Designing a nanobody against a DUF86 domain-containing protein

Target, a DUF86 domain-containing protein from Planctomycetota: MPRSEAQRLQDMRDACERIAGFLAGMDVDAFRADQRTIRAVLYDLVVLGEAAKGISPETRARFPHVPWKAVAGMKDVATHQYHGIMLELVWETVTVRVPELLRALT

Starting binder, a nanobody (VHH) of 114 residues: DVQLQESGGGLVQAGGSLRLSCAASGSDTDFFARGWWRQAPGKEREFVARITFIGTTKLADSVKGRFTISIDSAENTLALQMNRLKPEDTAVYYCFADNGNKYWGQGTQVTVSS

Computed backbone of the complex, before any changes:
Amino acid sequence: MPRSEAQRLQDMRDACERIAGFLAGMDVDAFRADQRTIRAVLYDLVVLGEAAKGISPETRARFPHVPWKAVAGMKDVATHQYHGIMLELVWETVTVRVPELLRALT
Amino acid sequence: DVQLQESGGGLVQAGGSLRLSCAASGSDTDFFARGWWRQAPGKEREFVARITFIGTTKLADSVKGRFTISIDSAENTLALQMNRLKPEDTAVYYCFADNGNKYWGQGTQVTVSS
Repeated sequence: MPRSEAQRLQDMRDACERIAGFLAGMDVDAFRADQRTIRAVLYDLVVLGEAAKGISPETRARFPHVPWKAVAGMKDVATHQYHGIMLELVWETVTVRVPELLRALT
Repeated sequence: DVQLQESGGGLVQAGGSLRLSCAASGSDTDFFARGWWRQAPGKEREFVARITFIGTTKLADSVKGRFTISIDSAENTLALQMNRLKPEDTAVYYCFADNGNKYWGQGTQVTVSS
């Protein structure tokens, strides 16, 4: 069943909000030690990237500051970042890029 | 496939100004963030400034009040305005960009003479 663009945009906002919720009160050391939270944020990075891929050029033009191609690539961060040496990229993504993306989509 | 090319480096007297530019080319030039790092002889590469896709900036304490980072949206080029330059600012300045993958330019030399 195809999802509408409005649903895909809402999926993106919801994923960003869930990620923020998962990380509330957490620093990088707590994150590194919390495999459940790591897996939860990686899943929502996949959700975010997949939803972004489904957004048309017309709708993307309504959010011109969003780097749509880079956002669609967030699933690659998740699928290649399951070992500790890549965790700093995940942390930067979820604490810096994702909150800024949510602001841009709201 | 992103290539970053710095320009605007050179020799300037202390107290002077320079403006560095960084042009990005390639297939994936929509970036989450872009910035500048520098490396002085015998020192580790150090952060200078960064700007994100929504315009949020961060500058190293050593350059706050003297350097300004910006993006020219018409040209989609990154700029670093460097004012009140000091001999301590002498370094190779590297453009940095992040679209999920991280890219570095080749560097441009800035030399500040007394």

The site on the target is mostly helical. A loop from His65 to Pro67 leads into helical residues including Lys69, Ala70, Val71, Met74 and Val77, and a second stretch contributes Leu89, Glu92, Arg97, Glu100, Leu101 and Arg103. Numbering is sequential along each chain, not by an antibody scheme.

All structures and outcomes here are computed predictions, untested by experiment. Each design makes one substitution in the best design so far and is compared with it.

1. Q: Binder Phe53, in CDR2, rests against target Val66, Pro67, Glu100 and Leu101. Does Phe53Pro make a better or a worse binder?

A: A worse one, by prediction. The variant has no reliable placement on the target. Proline probably cannot cover this largely nonpolar patch, and it also constrains the backbone.

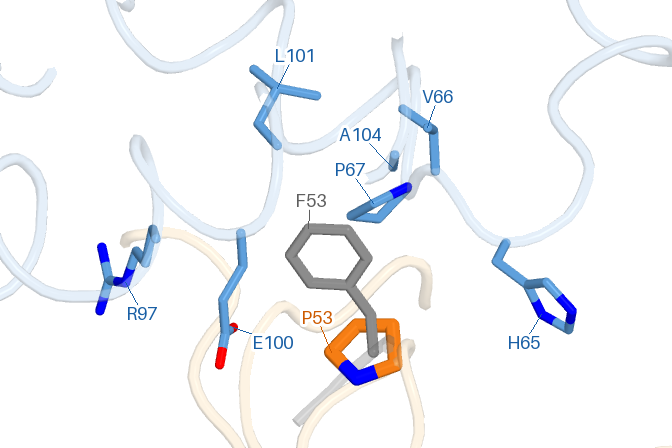
Phe53Pro overlaid on the earlier pose, with the old side chain gray, the new one orange, and target residues including Val66, Pro67 and Leu101 blue. In every panel, a dashed line is a polar contact in that particular model; the discussion ignores those that don't recur across predictions.

2. Q: Binder Asp98, in CDR3, forms a salt bridge with target Arg97 and lies near the like-charged target Glu92. What is the expected affinity change for Asp98Ser?

A: A decrease. The binding geometry becomes uncertain, plausibly because neutral serine cannot supply the salt bridge.

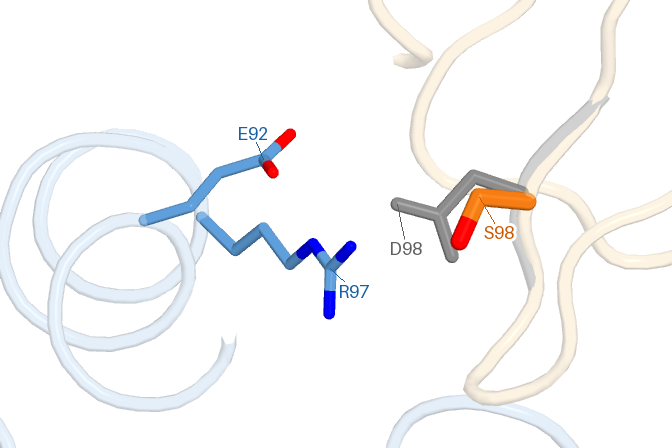
Asp98Ser overlaid on the earlier pose, beside target Glu92 and Arg97.

3. Q: Asp98Glu lengthens the same partner of target Arg97 by one carbon. Is it worth synthesizing for tighter binding?

A: No, it is predicted to bind worse. Its contacts cannot be read with confidence, but since the charge is unchanged, side-chain length seems to matter.

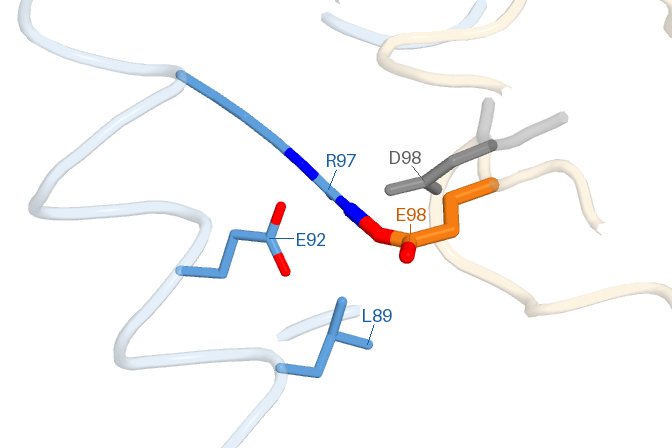
Asp98Glu with target Leu89, Glu92 and Arg97.

4. Q: Binder Phe32, in CDR1, nestles among target Pro67, Ala70, Val71, Met74 and Arg97. What consequence does Phe32Ser have for binding?

A: Predicted binding becomes weaker, and no dependable complex emerges. A small polar side chain probably leaves this hydrophobic surface uncovered.

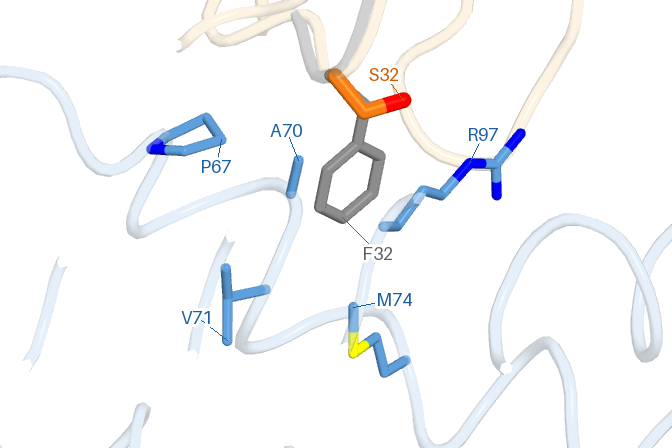
Phe32Ser overlaid on the earlier pose, among target Pro67, Ala70, Val71, Met74 and Arg97.

5. Q: Phe53Gln puts an amide where the binder's ring meets target Val66, Pro67, Glu100 and Leu101. Does it improve affinity?

A: No, modelled affinity drops. How the variant would sit is unclear. Glutamine has reach, but likely lacks the broad nonpolar face this patch suits.

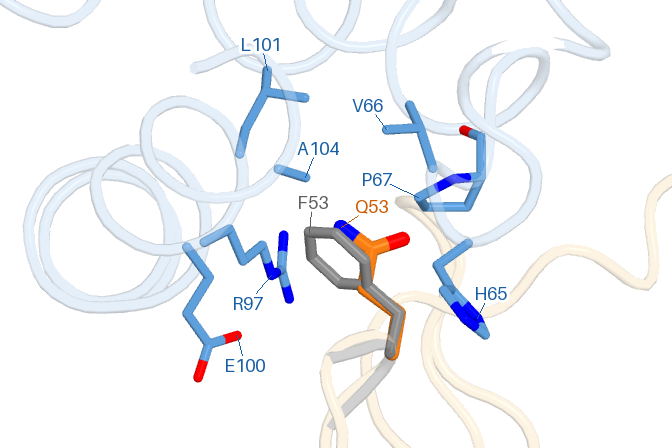
Phe53Gln overlaid on the earlier pose, near target Val66, Pro67, Glu100 and Leu101.

6. Q: Binder Ile54, in CDR2, leans on target Glu100 and Arg103. Is Ile54Pro likely to strengthen binding?

A: No, it is expected to weaken it, so the starting design remains the best so far. The variant's placement is unresolved. Proline may lose packing against those side chains or distort the loop.

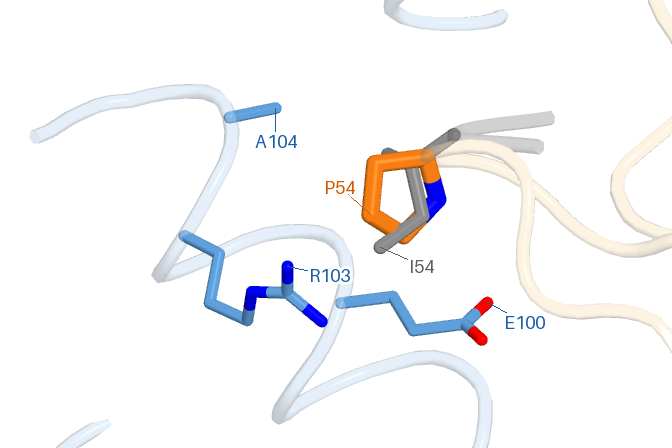
Ile54Pro overlaid on the earlier pose, near target Glu100, Arg103 and Ala104.

7. Q: Binder Thr52, in CDR2, hydrogen-bonds to target Glu100 and presses against it. Does Thr52Ser make a better or a worse binder?

A: A better one, by prediction, and Ser52 is carried forward. Serine keeps the hydrogen bond and gives up the packing. Removing a methyl group may ease crowding, though the contacts alone do not explain the gain.

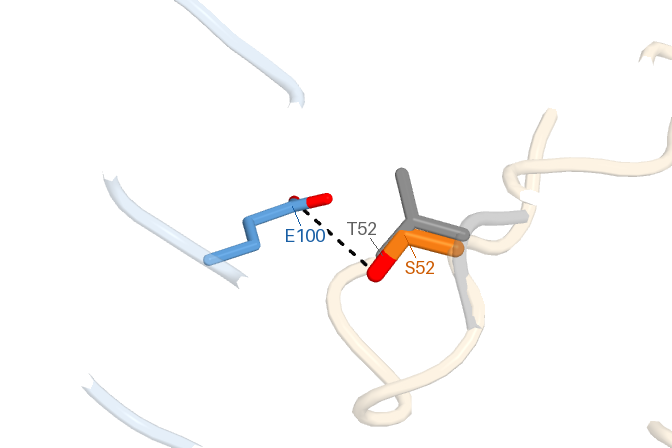
Thr52Ser beside target Glu100.

8. Q: Phe32Tyr adds a hydroxyl to the binder ring that contacts target Pro67, Ala70, Val71, Met74 and Arg97. What is the expected affinity change?

A: A large decrease. No trustworthy arrangement is found. The hydroxyl may not fit, or may be buried without a hydrogen-bond partner.

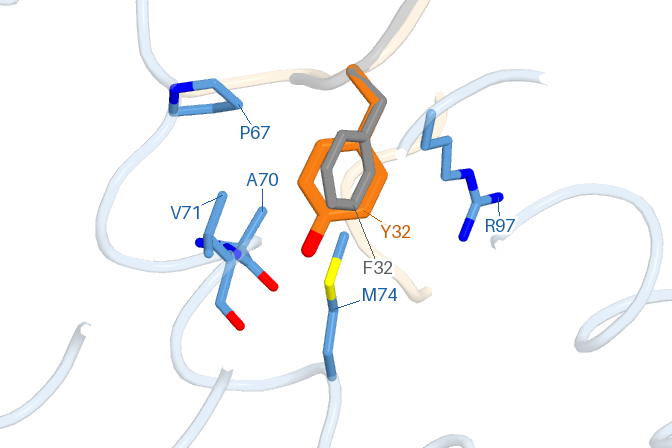
Phe32Tyr overlaid on the earlier pose, near target Pro67, Val71 and Met74.

9. Q: Phe32Ile offers that same patch, around target Val71 and Met74, a branched aliphatic side chain. Is it worth synthesizing for tighter binding?

A: No, it is predicted to bind far worse, with no settled position. Taken with serine and tyrosine, this suggests that the patch needs both the shape and the nonpolar character of phenylalanine.

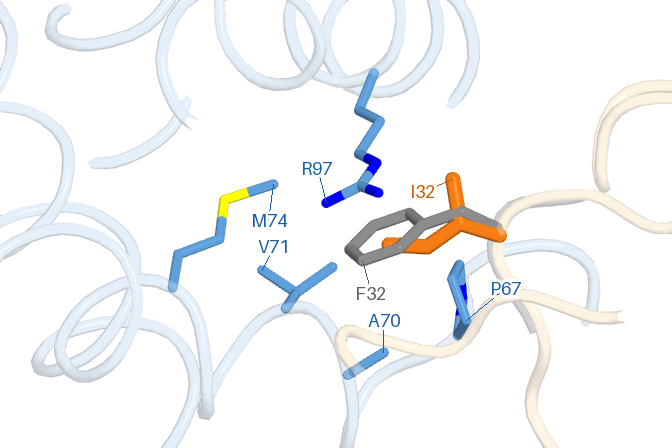
Phe32Ile overlaid on the earlier pose, near target Ala70, Val71 and Met74.

10. Q: Binder Gly100, in CDR3, only grazes target Arg97. What consequence does Gly100Ser have for binding?

A: Essentially none; predicted binding is about the same, and glycine stays. Serine brushes target Ala70, Gly73 and Leu89, apparently too lightly to add anything.

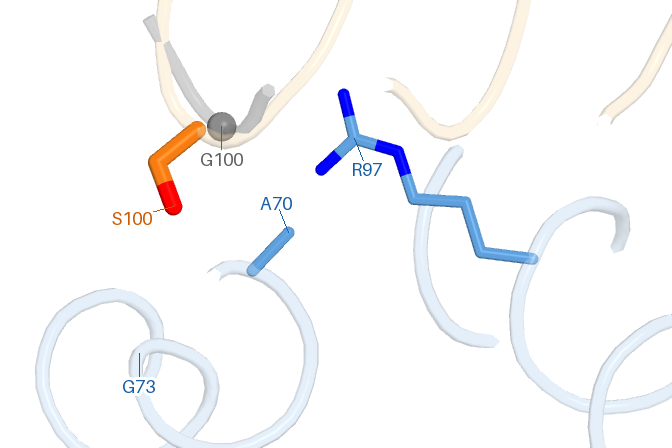
Binder Gly100Ser with target Ala70, Gly73 and Arg97.

11. Q: Asp98Glu is now made alongside Ser52, lengthening the binder acid that pairs with target Arg97. Does it improve affinity?

A: No, computed affinity drops. The complex is again uncertain, and the change in CDR2 does not seem to make the longer side chain acceptable.

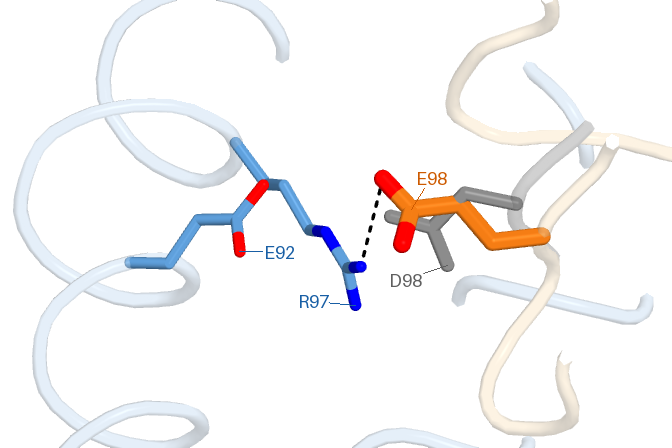
Asp98Glu with target Glu92 and Arg97.

12. Q: Ile54Thr places a smaller, polar residue where the binder's isoleucine lies against target Glu100 and Arg103. Is it likely to strengthen binding?

A: No, it is predicted to weaken it. The new contacts are unclear. Threonine keeps the branching but probably offers too little nonpolar surface to the carbon portions of those side chains.

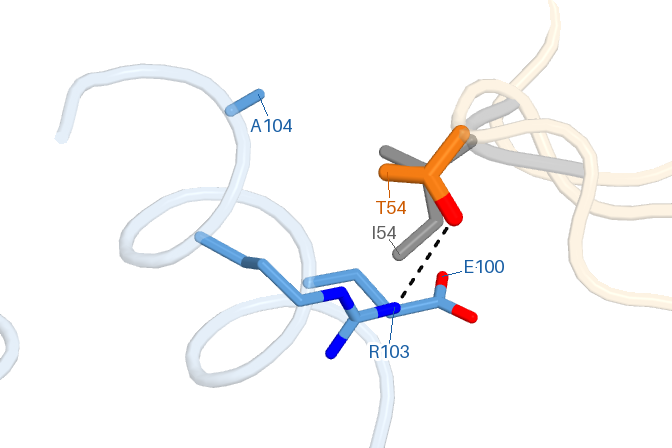
Ile54Thr with target Glu100, Arg103 and Ala104.

13. Q: Asp98Gln puts a neutral amide in place of the binder acid that sits near target Glu92 and bridges to target Arg97. Does it make a better or a worse binder?

A: A far worse one, by prediction, with no reliable fit. Glutamine both loses the charge and adds length, which likely outweighs any relief of repulsion from Glu92.

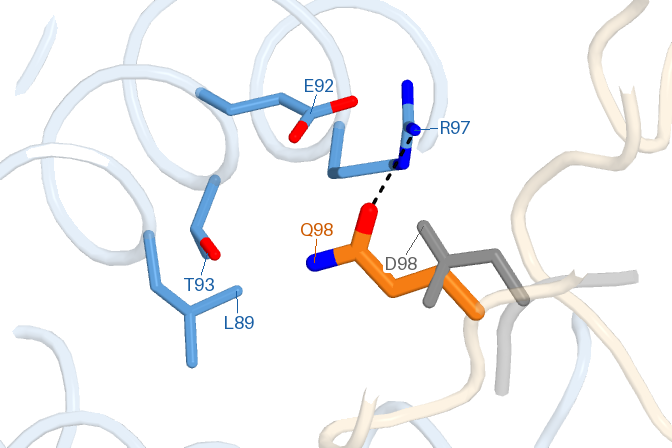
Asp98Gln with target Leu89, Glu92, Thr93 and Arg97.

14. Q: Binder Asp30, in CDR1, sits against target Pro67. What is the expected affinity change for Asp30Arg?

A: A large decrease. The variant cannot be placed with confidence. The proline contact alone does not explain this, but arginine's bulk, or its positive charge near target Lys69, may be responsible.

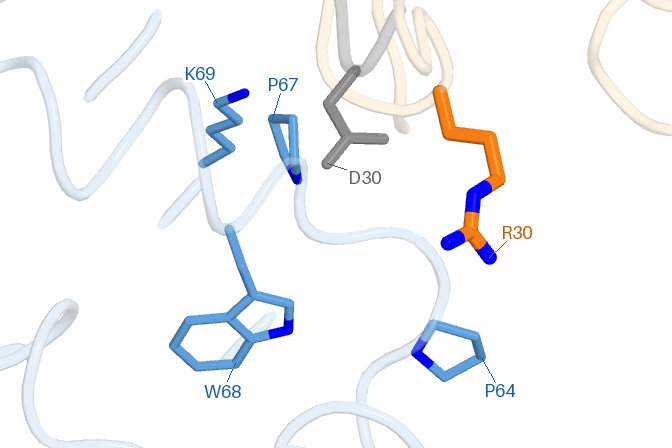
Asp30Arg overlaid on the earlier pose, near target Pro64, Pro67, Trp68 and Lys69.

15. Q: Phe53His changes the kind of ring the binder presents to target Val66, Pro67, Glu100 and Leu101. Is it worth synthesizing for tighter binding?

A: No, it is expected to bind far worse, and its orientation is in doubt. Histidine is smaller and more polar, so, as with proline and glutamine, the likely loss is hydrophobic coverage.

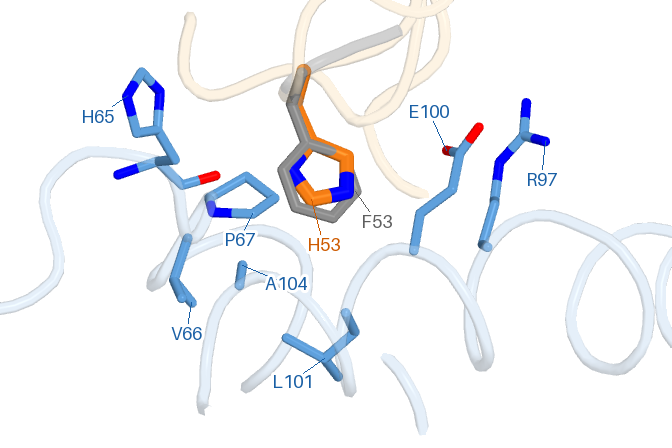
Phe53His with target Val66, Pro67, Glu100 and Leu101.

16. Q: Ile54Leu moves the branch point of the binder side chain that meets target Glu100 and Arg103. What consequence does it have for binding?

A: Modelled binding becomes weaker. Leucine holds on to Glu100 but loses Arg103, while binder Phe53 gains contact with target His65. Isoleucine's shape seems better suited to spanning both target residues.

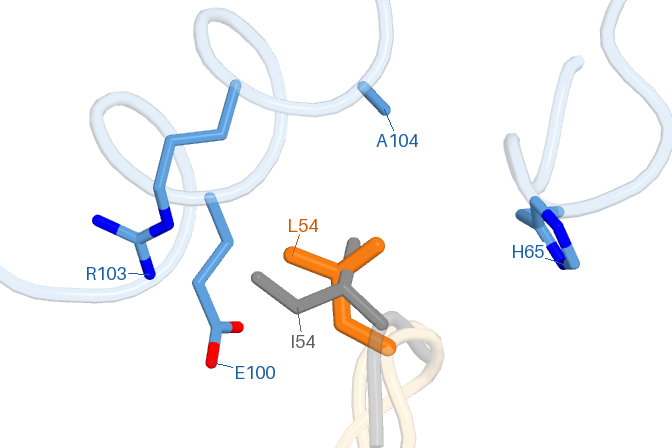
Ile54Leu with target His65, Glu100, Arg103 and Ala104.

17. Q: Gly100Asn adds an amide side chain where the binder's glycine makes only glancing contact with target Arg97. Does it improve affinity?

A: Yes, predicted affinity improves greatly, and Asn100 joins Ser52 in the best design so far. Asparagine hydrogen-bonds to the backbone of target Ala70 and rests against target Val77. It probably reaches partners that the shorter serine cannot engage firmly.

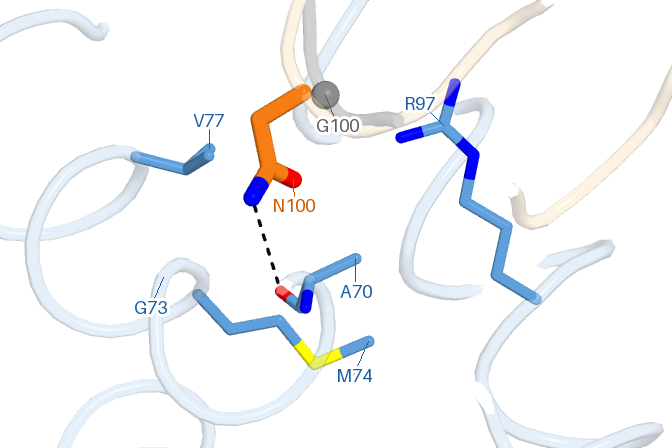
Binder Gly100Asn with target Ala70, Gly73, Met74, Val77 and Arg97.

18. Q: With Ser52 and Asn100 in place, binder Asp98 still pairs with target Arg97, close to target Glu92. Is Asp98Glu likely to strengthen binding here?

A: No, it is predicted to weaken it, so Asp98 stays. Glutamate keeps both the salt bridge and the nearby like charge, so the contacts do not explain the loss. The extra carbon may impose a less favorable geometry.

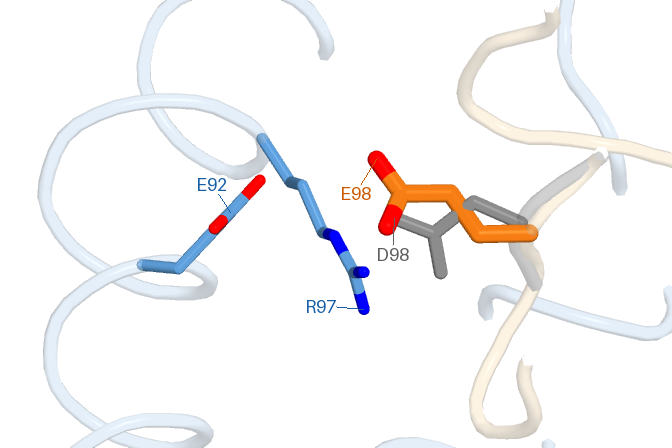
Asp98Glu beside target Glu92 and Arg97.

19. Q: Binder Ala33, in CDR1, has no consistent contact with the target. Does Ala33Glu make a better or a worse binder?

A: A better one, by prediction, and Glu33 is kept. It lies along target Arg97 and forms a salt bridge with it, while binder Asp98 keeps its own. The added charge pairing and packing probably account for the gain.

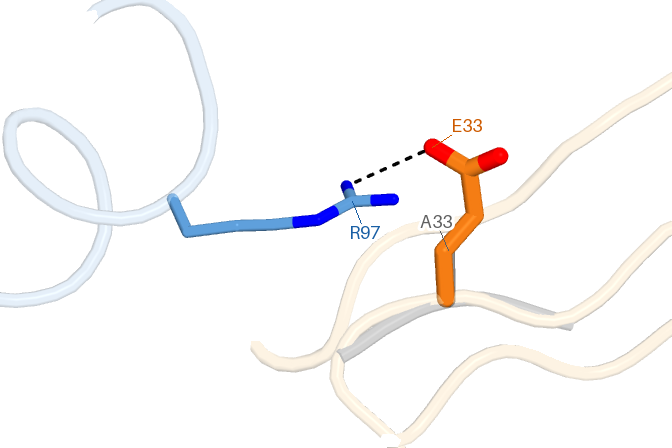
Ala33Glu beside target Arg97.

The best design overall carries Ala33Glu, Thr52Ser and Gly100Asn. It is predicted to bind far better than the starting design, and its interface is modelled with confidence.

Final sequence: DVQLQESGGGLVQAGGSLRLSCAASGSDTDFFERGWWRQAPGKEREFVARISFIGTTKLADSVKGRFTISIDSAENTLALQMNRLKPEDTAVYYCFADNNNKYWGQGTQVTVSS

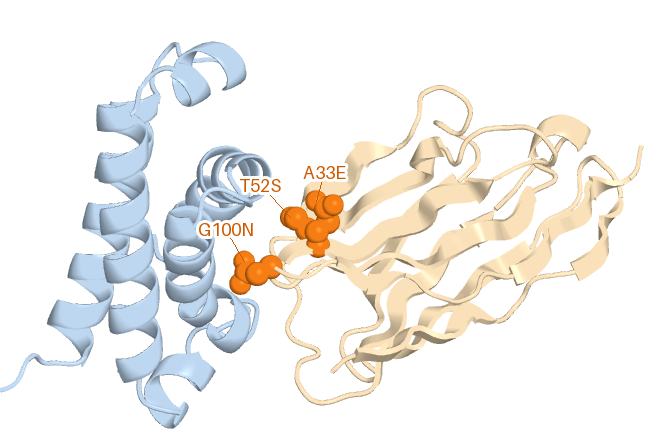
The whole final complex, with the target pale blue, the binder pale orange, and the side chains that differ from the start as orange spheres.

What does this target want from a binder? The predictions favor a nonpolar center made of two binder phenylalanines. Phe32 covers target Pro67, Ala70, Val71, Met74 and Arg97, and Phe53 covers target Val66, Pro67, Glu100 and Leu101. Beside them, binder Ile54 spans target Glu100 and Arg103. Shape seems to count as well as hydrophobicity, since even close relatives of these residues fare worse.

Around that center, the predictions favor polar side chains of suitable length. Target Arg97 takes two acids from the binder, a glutamate at position 33 and the shorter aspartate at 98. At binder position 100, asparagine reaches the backbone of target Ala70. Both Glu33 and Asn100 replace small residues that had little or no contact. Serine is preferred to threonine at binder position 52, although its hydrogen bond to target Glu100 is not among the final contacts. Binder Ser27 and Asp28 meet target Lys69, and binder Lys102 pairs with target Glu92, but no design tests their importance.

The predictions argue against serine, tyrosine or isoleucine at binder position 32, against proline, glutamine or histidine at 53, and against proline, threonine or leucine at 54. They also disfavor arginine at binder position 30, and lengthening or neutralizing Asp98.